A protein surface that mixes exposed aromatic and aliphatic side chains with arginines poses an awkward chemical problem: a binder has to cover the greasy parts without stranding charges or polar groups away from water. The surface here belonged to the nickel-type superoxide dismutase maturation protease of a Chloroflexota bacterium, and the binder was a 120-residue nanobody.

Target sequence: MPGRRWRFAAFPMRIHGSSMLPLLPEGALVLAVPVSARTVLRVGDVVAARRPDRPQVELIKRISEIRAPGTYYLLGDNPLESTDSRHFGVVTQEHMTARVRWRYWPFPPRALS

Starting nanobody: QVQLQESGGGLVQAGGSLRLSCAASGSIESLSFVGWYRQAPGKQRELVAHSFGEDFIGYADSVKGRFTISRDNAKNTVYLQMNSLKPEDTAVYYCNALNTSAGRSDKPYWGQGTQVTVSS

Predicted complex (target, then binder):
Amino acid sequence: MPGRRWRFAAFPMRIHGSSMLPLLPEGALVLAVPVSARTVLRVGDVVAARRPDRPQVELIKRISEIRAPGTYYLLGDNPLESTDSRHFGVVTQEHMTARVRWRYWPFPPRALS
Amino acid sequence: QVQLQESGGGLVQAGGSLRLSCAASGSIESLSFVGWYRQAPGKQRELVAHSFGEDFIGYADSVKGRFTISRDNAKNTVYLQMNSLKPEDTAVYYCNALNTSAGRSDKPYWGQGTQVTVSS
């Protein structure tokens, strides 16, 4: 198959904060893959994204809704502890940096979509 | 599909060494993630060591400097070299692997476990 093999581009991340509880507690270790302009994202995907009103801030959230092609409404799994699209609106594709695919710590390991 | 089988466990005196093997029934080059977990009696299963491709290798703090994870692609086997063993290392050790394909089908594989017992 032509093109890049995604599994070799994947990288580890450590989760901070409580916005994705119960699945991703503070210190959770996950496997992520980069997102490009051509990456197809779906409702339910867990993503790393730059906050549109503060692009230096990167956060981990779940795609709750796709409002238009490349336009996503992001929510934390733990709404009481999450700053998300309820506060800063939709996030567009150019602000998406990675899709989080797999939690390998804490036990048990689990797919995130 | 891939099946994983651990071996190399056993009884060893404190300070000794063991090498665990995790033999795969298919190519390990397609396995993006390989991890060793362990579960001691009455404890939760914990991540001990992991390898993600050739670029990222990590260890639990309790085993850093003593344990080394490695792969042999020609033998489709992942290893955990365990040196300077302590009684606290006593556990069943499990191999875990994940194929992170470009698609949406992430399929994890687990071995059956191998017992390591470290006597004082």

Every structure and every effect on binding described here came from prediction, and none from a laboratory measurement. Residues are numbered sequentially along each chain, without an antibody numbering scheme. Each candidate was made from the incumbent, the best design up to that point.

Predicted binding for the H50W candidate seemed weaker than for the starting nanobody. Neither molecule could be placed reliably on the target, so no contact explained why the bulkier ring fared worse at this CDR2 position. His50 stayed.

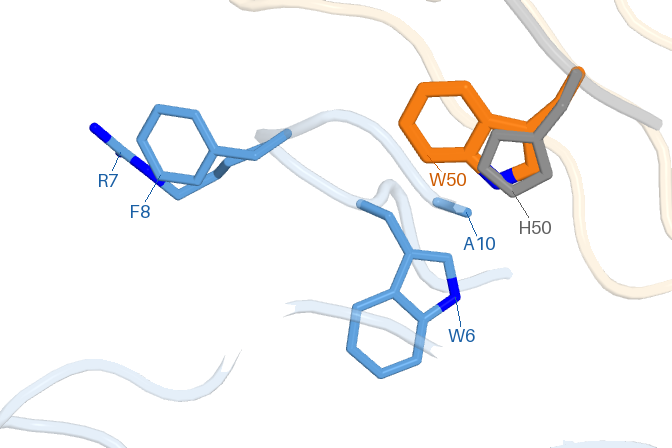
H50W near target Trp6, Arg7, Phe8 and Ala10, with the old binder laid onto the new pose, the old side chain gray, the new one orange and target residues blue. In every panel, a dashed line is a polar contact in that particular model; the discussion ignores those that don't recur across predictions.

T100L was worth a look, because it improved predicted binding. With threonine at this CDR3 position the binding mode had been uncertain, whereas the leucine settled against target Leu31. Trading a small polar side chain for a longer aliphatic one probably gave the loop a hydrophobic foothold. This candidate became the incumbent.

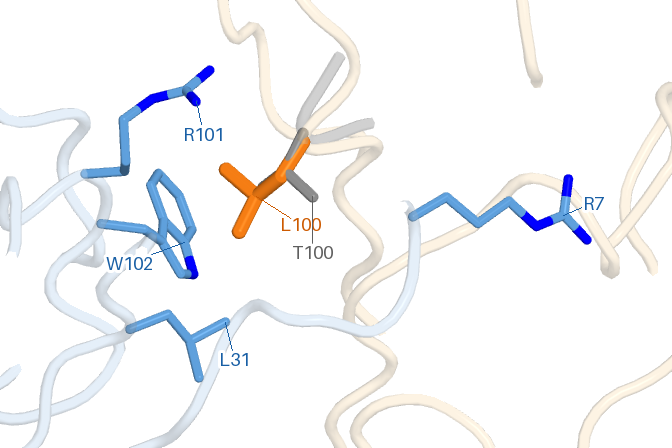
T100L with target Arg7, Leu31, Arg101 and Trp102.

Consider L98R, which tended to worsen modelled binding. Leu98 in CDR3 had rested on target Trp102, but the arginine found no lasting partner and the nanobody shifted. Binder Ser101 lost its backbone hydrogen bond to target Arg101, and binder Pro108 came off Trp102. A long, charged side chain apparently disrupted the loop's fit around that ring, and Leu98 was kept.

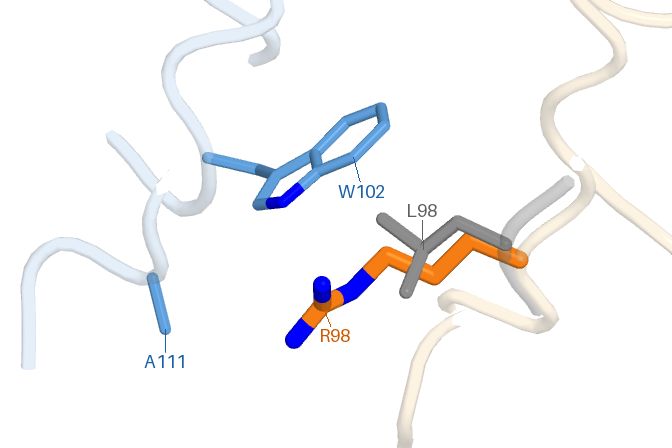
L98R with target Trp102 and Ala111.

The E29T candidate seemed level with the incumbent in computed binding strength. Neither glutamate nor threonine at this CDR1 position engaged the target consistently, which fitted the lack of effect. The mutation was dropped.

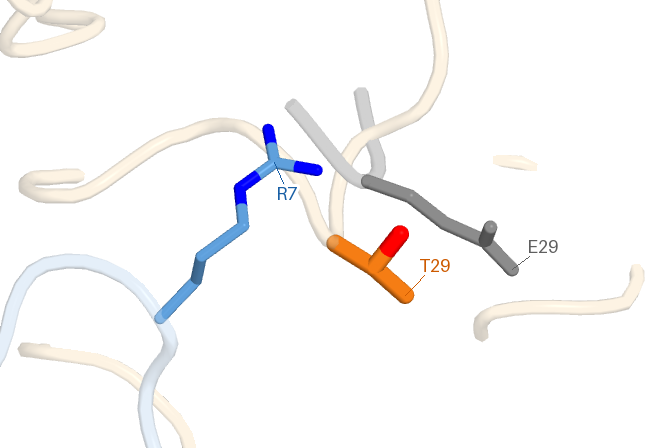
E29T with target Arg7.

F33L+R104Q was of interest, as it scarcely moved predicted binding. In CDR1, leucine covered target Leu31 and Tyr104 as phenylalanine had. In CDR3, Arg104 had made a salt bridge to target Asp45, hydrogen-bonded to the Val40 backbone and leaned on Arg42, at the price of sitting near the positive charges of target Arg42 and Arg99. Gln104 exchanged all this for a backbone hydrogen bond to target Arg101, while binder Gly103 lost one. Binder Ser32 and Asp106 also reached target Phe8 and Trp102, respectively. Gains and losses may have cancelled, and neither mutation was retained.

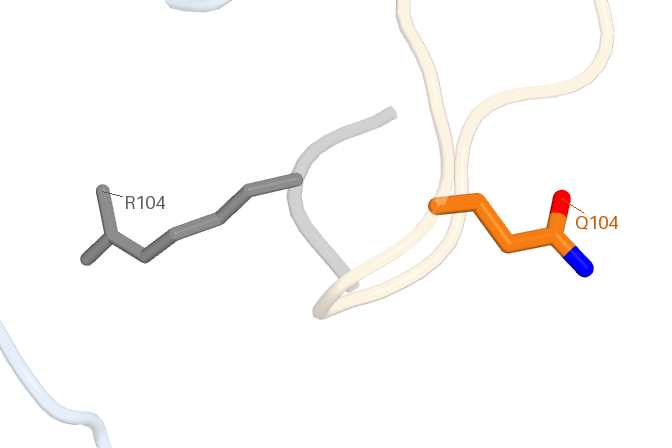
R104Q, with the old binder laid onto the new pose and no target residue near enough to draw.

Take S32G+G53N, which tended to strengthen modelled binding. Neither original residue had a persistent contact. Afterwards Gly32 in CDR1 just grazed target Leu31, and Asn53 in CDR2 brushed target Phe8 and Ala10. Such light contacts did not explain the gain, and neither mutation could be credited alone. Both passed into the new incumbent.

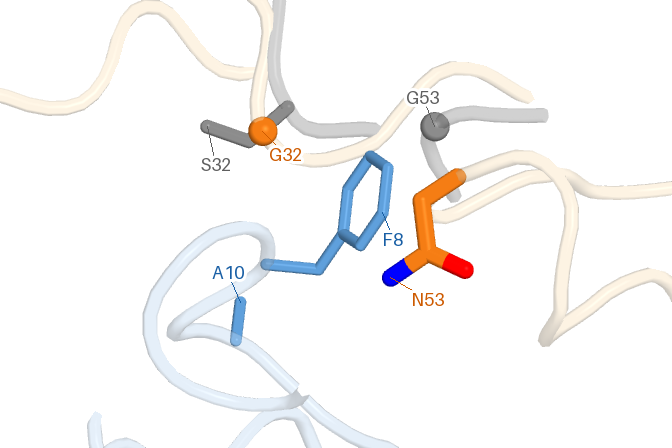
S32G+G53N with target Phe8 and Ala10.

Predicted binding for the F52V candidate seemed far stronger than for the incumbent. In CDR2, valine met the same target residues as phenylalanine, namely Ala10, Phe11, Pro12, Leu31 and Tyr104, and binder Ser30 now reached target Phe8. My reading was that the ring had been too bulky for this hydrophobic patch, and that a compact side chain let the neighbouring loops seat better. Val52 was carried forward.

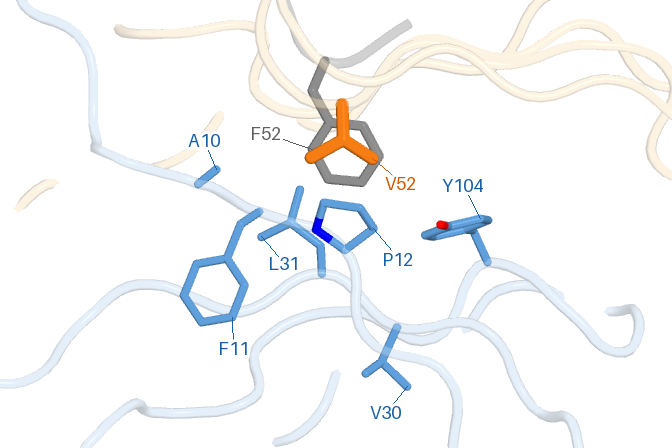
F52V among target Ala10, Phe11, Pro12, Val30, Leu31 and Tyr104.

P108E merited a look, in that it left computed binding about where it was. Glutamate lay against target Trp102 as the CDR3 proline had, presumably through its methylene groups. Binder Phe33 lost touch with target Trp102, and binder Val52 with target Tyr104, at no evident cost. The incumbent stood.

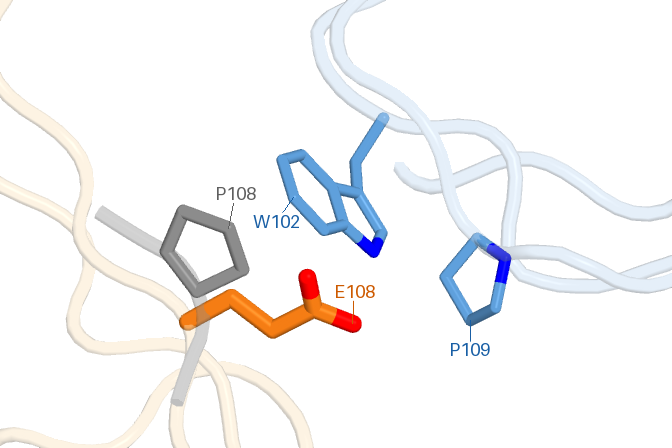
P108E with target Trp102 and Pro109.

Consider E29A+P108E, which tended to leave predicted binding alone. Binder Glu29 by now lay against target Trp6, and alanine gave that up, while position 108 again stayed on target Trp102. Binder Phe33 traded target Trp102 for Leu31, and binder Gly103 gained a backbone hydrogen bond to target Arg101. Binder Ser30 and Val52 parted from target Phe8 and Tyr104, respectively. The Trp6 contact looked dispensable, and the pair was set aside.

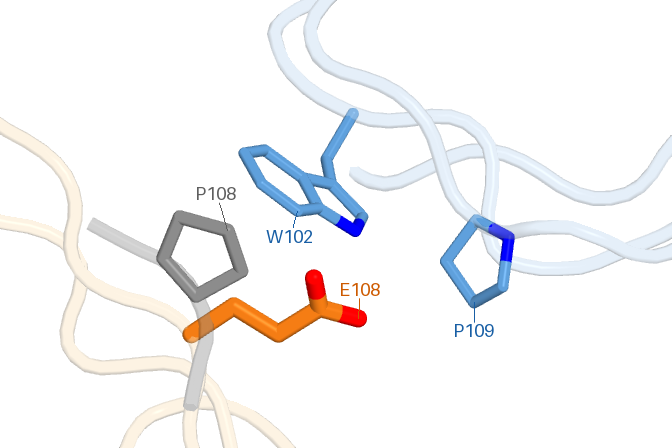
P108E, from the E29A+P108E candidate, with target Trp102 and Pro109.

Modelled binding for the E54G candidate seemed on a par with the incumbent's. Glu54 in CDR2 had only skimmed target Arg7, and glycine made no regular contact. Despite their opposite charges, the two side chains probably contributed little as a pair. Glu54 remained.

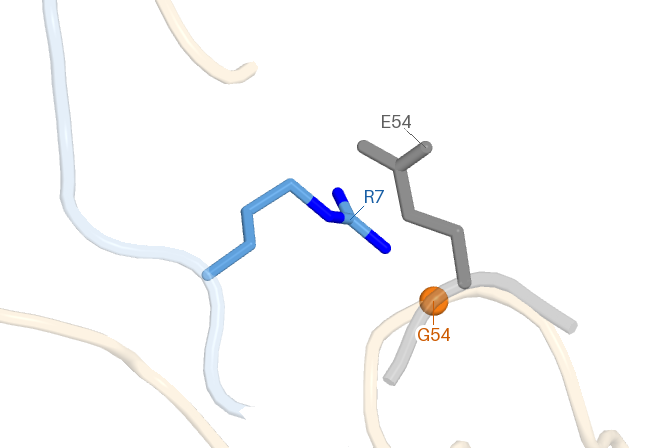
E54G with target Arg7.

G32E was worth noting, because it made no real difference to predicted binding. Where glycine had grazed target Leu31, glutamate lay against target Ala10. Binder Asn53, Leu100 and Arg104 picked up target Trp6, Arg101 and Arg99, respectively, while binder Ser30, Phe33 and Val52 let go of target Phe8, Trp102 and Tyr104. The contacts seemed merely redistributed, and Gly32 stayed.

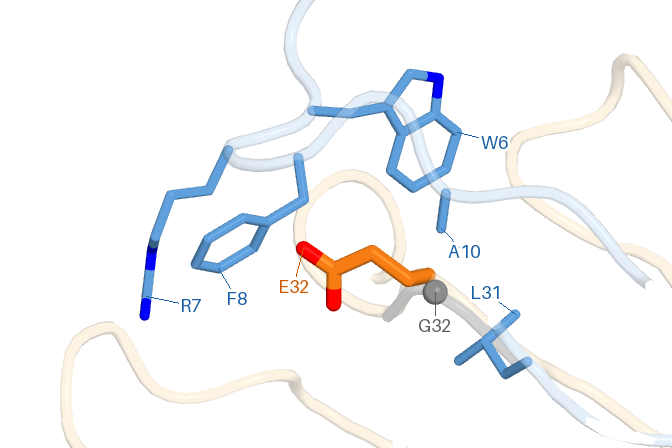
G32E with target Trp6, Arg7, Phe8, Ala10 and Leu31.

Take H50L, which made modelled binding far worse. Binder His50 had both pressed against target Tyr104 and hydrogen-bonded to it, and leucine kept only the packing. Binder Val52 also lost Tyr104, but that had happened harmlessly in other candidates. The missing hydrogen bond was therefore the likelier cause, as an aliphatic side chain offers no polar partner. His50 was retained.

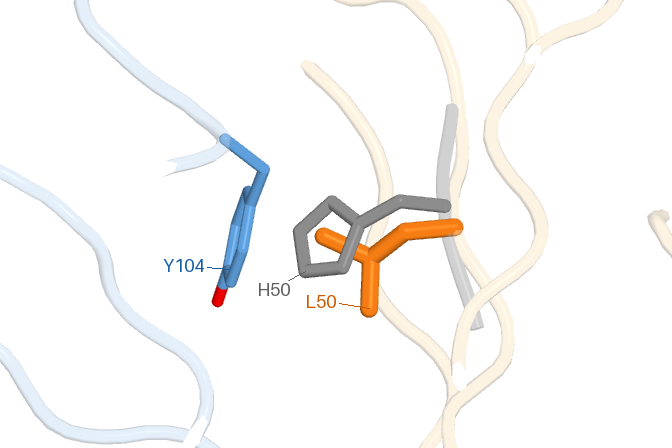
H50L with target Tyr104.

Computed binding strength for G32N+F56Y seemed level with the incumbent's. In place of glycine's faint contact with target Leu31, Asn32 hydrogen-bonded to the backbone of target Phe8 and touched Ala10. Tyr56 in CDR2 covered target Phe11 and Pro12 just as phenylalanine had. The binder's own Leu31 gained a backbone hydrogen bond to target Trp6, which binder Asn53 also reached. Binder Phe33 moved from target Trp102 to target Leu31, and binder Ser30 and Val52 again lost target Phe8 and Tyr104. The new hydrogen bonds perhaps only repaid those losses, and neither mutation was adopted.

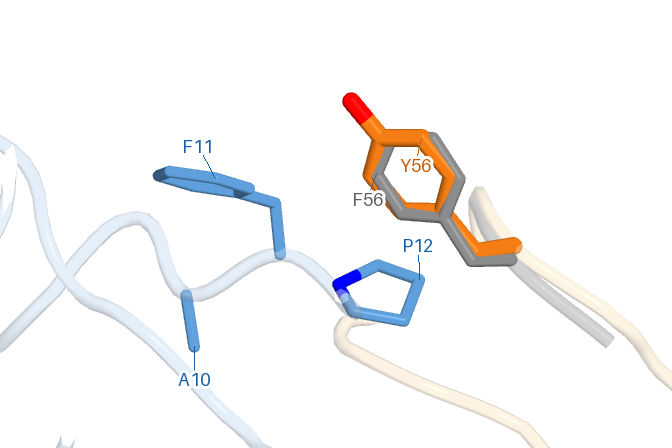
F56Y with target Ala10, Phe11 and Pro12.

S101V deserved a look, because it impaired predicted binding. Both serine and valine at this CDR3 position made the backbone hydrogen bond to target Arg101, so the contacts did not account for the drop. A branched, nonpolar side chain may have suited the loop less well. Ser101 stayed.

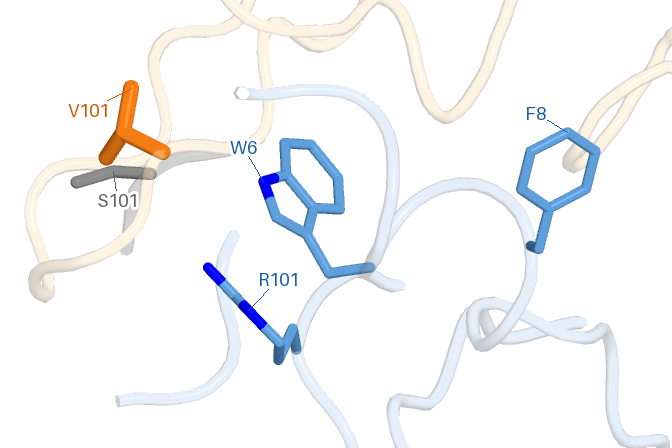
S101V with target Trp6, Phe8 and Arg101.

Consider F33N, which weakened modelled binding severely. Binder Phe33 had spanned target Trp102 and Tyr104, whereas asparagine reached only target Leu31. Binder Ser30 and Val52 lost target Phe8 and Tyr104, and binder Arg104 gained target Arg99. Since leucine had been tolerated at position 33 in an earlier pair, the need was probably for hydrophobic bulk more than for a ring. The incumbent was unchanged.

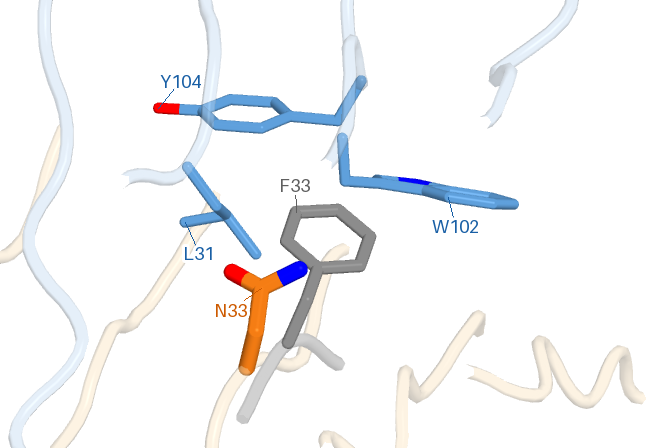
F33N with target Leu31, Trp102 and Tyr104.

Predicted binding for the N53W candidate seemed far weaker than for the incumbent. Binder Asn53 had by then formed a hydrogen bond to target Arg7, and tryptophan merely lay against that residue. Binder Val52 came away from target Phe11 and Pro12, binder Ser30 lost target Phe8, and binder Arg104 gained target Arg99. The large indole probably both cost a polar contact and levered CDR2 off its patch. It was not kept.

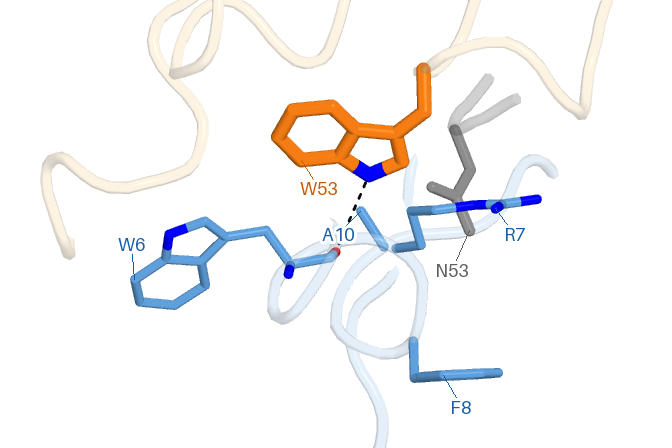
N53W with target Trp6, Arg7, Phe8 and Ala10.

The best design overall was S32G+F52V+G53N+T100L, which had a confidently modelled interface and was predicted to bind far better than the starting nanobody.

Final nanobody: QVQLQESGGGLVQAGGSLRLSCAASGSIESLGFVGWYRQAPGKQRELVAHSVNEDFIGYADSVKGRFTISRDNAKNTVYLQMNSLKPEDTAVYYCNALNLSAGRSDKPYWGQGTQVTVSS

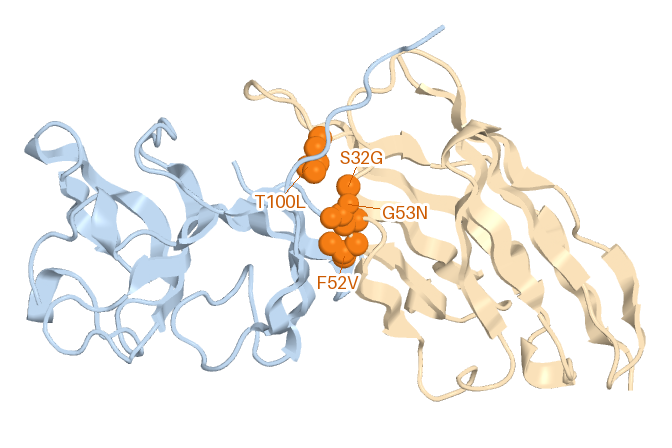
The whole final complex, with the target pale blue, the binder pale orange and the side chains that differ from the start as orange spheres.

The predictions favored well-fitted hydrophobic side chains over target Leu31, Trp102, Tyr104 and the stretch from Phe8 to Pro12. On the binder, that meant a compact valine at 52, a sizeable nonpolar residue at 33, and leucines at 98 and 100, with an aromatic ring at 56 alongside. Framework residues Tyr37, Arg45, Leu47 and Trp110 extended the cover across target Tyr104, Trp105, Phe107 and Pro109, though they were never varied.

They also favored particular polar residues on the binder: His50 hydrogen-bonded to target Tyr104, Asn53 to target Arg7, and serine over valine at 101. Binder Arg104 and Asp106 formed salt bridges with target Asp45 and Arg101, but their worth was never isolated. Binder positions 29, 32, 54 and 108 tolerated change, and extra contacts alone did not improve predicted binding. The things to avoid were a large ring at 52 or 53, tryptophan or leucine in place of His50, a small polar residue at 33, and arginine at 98.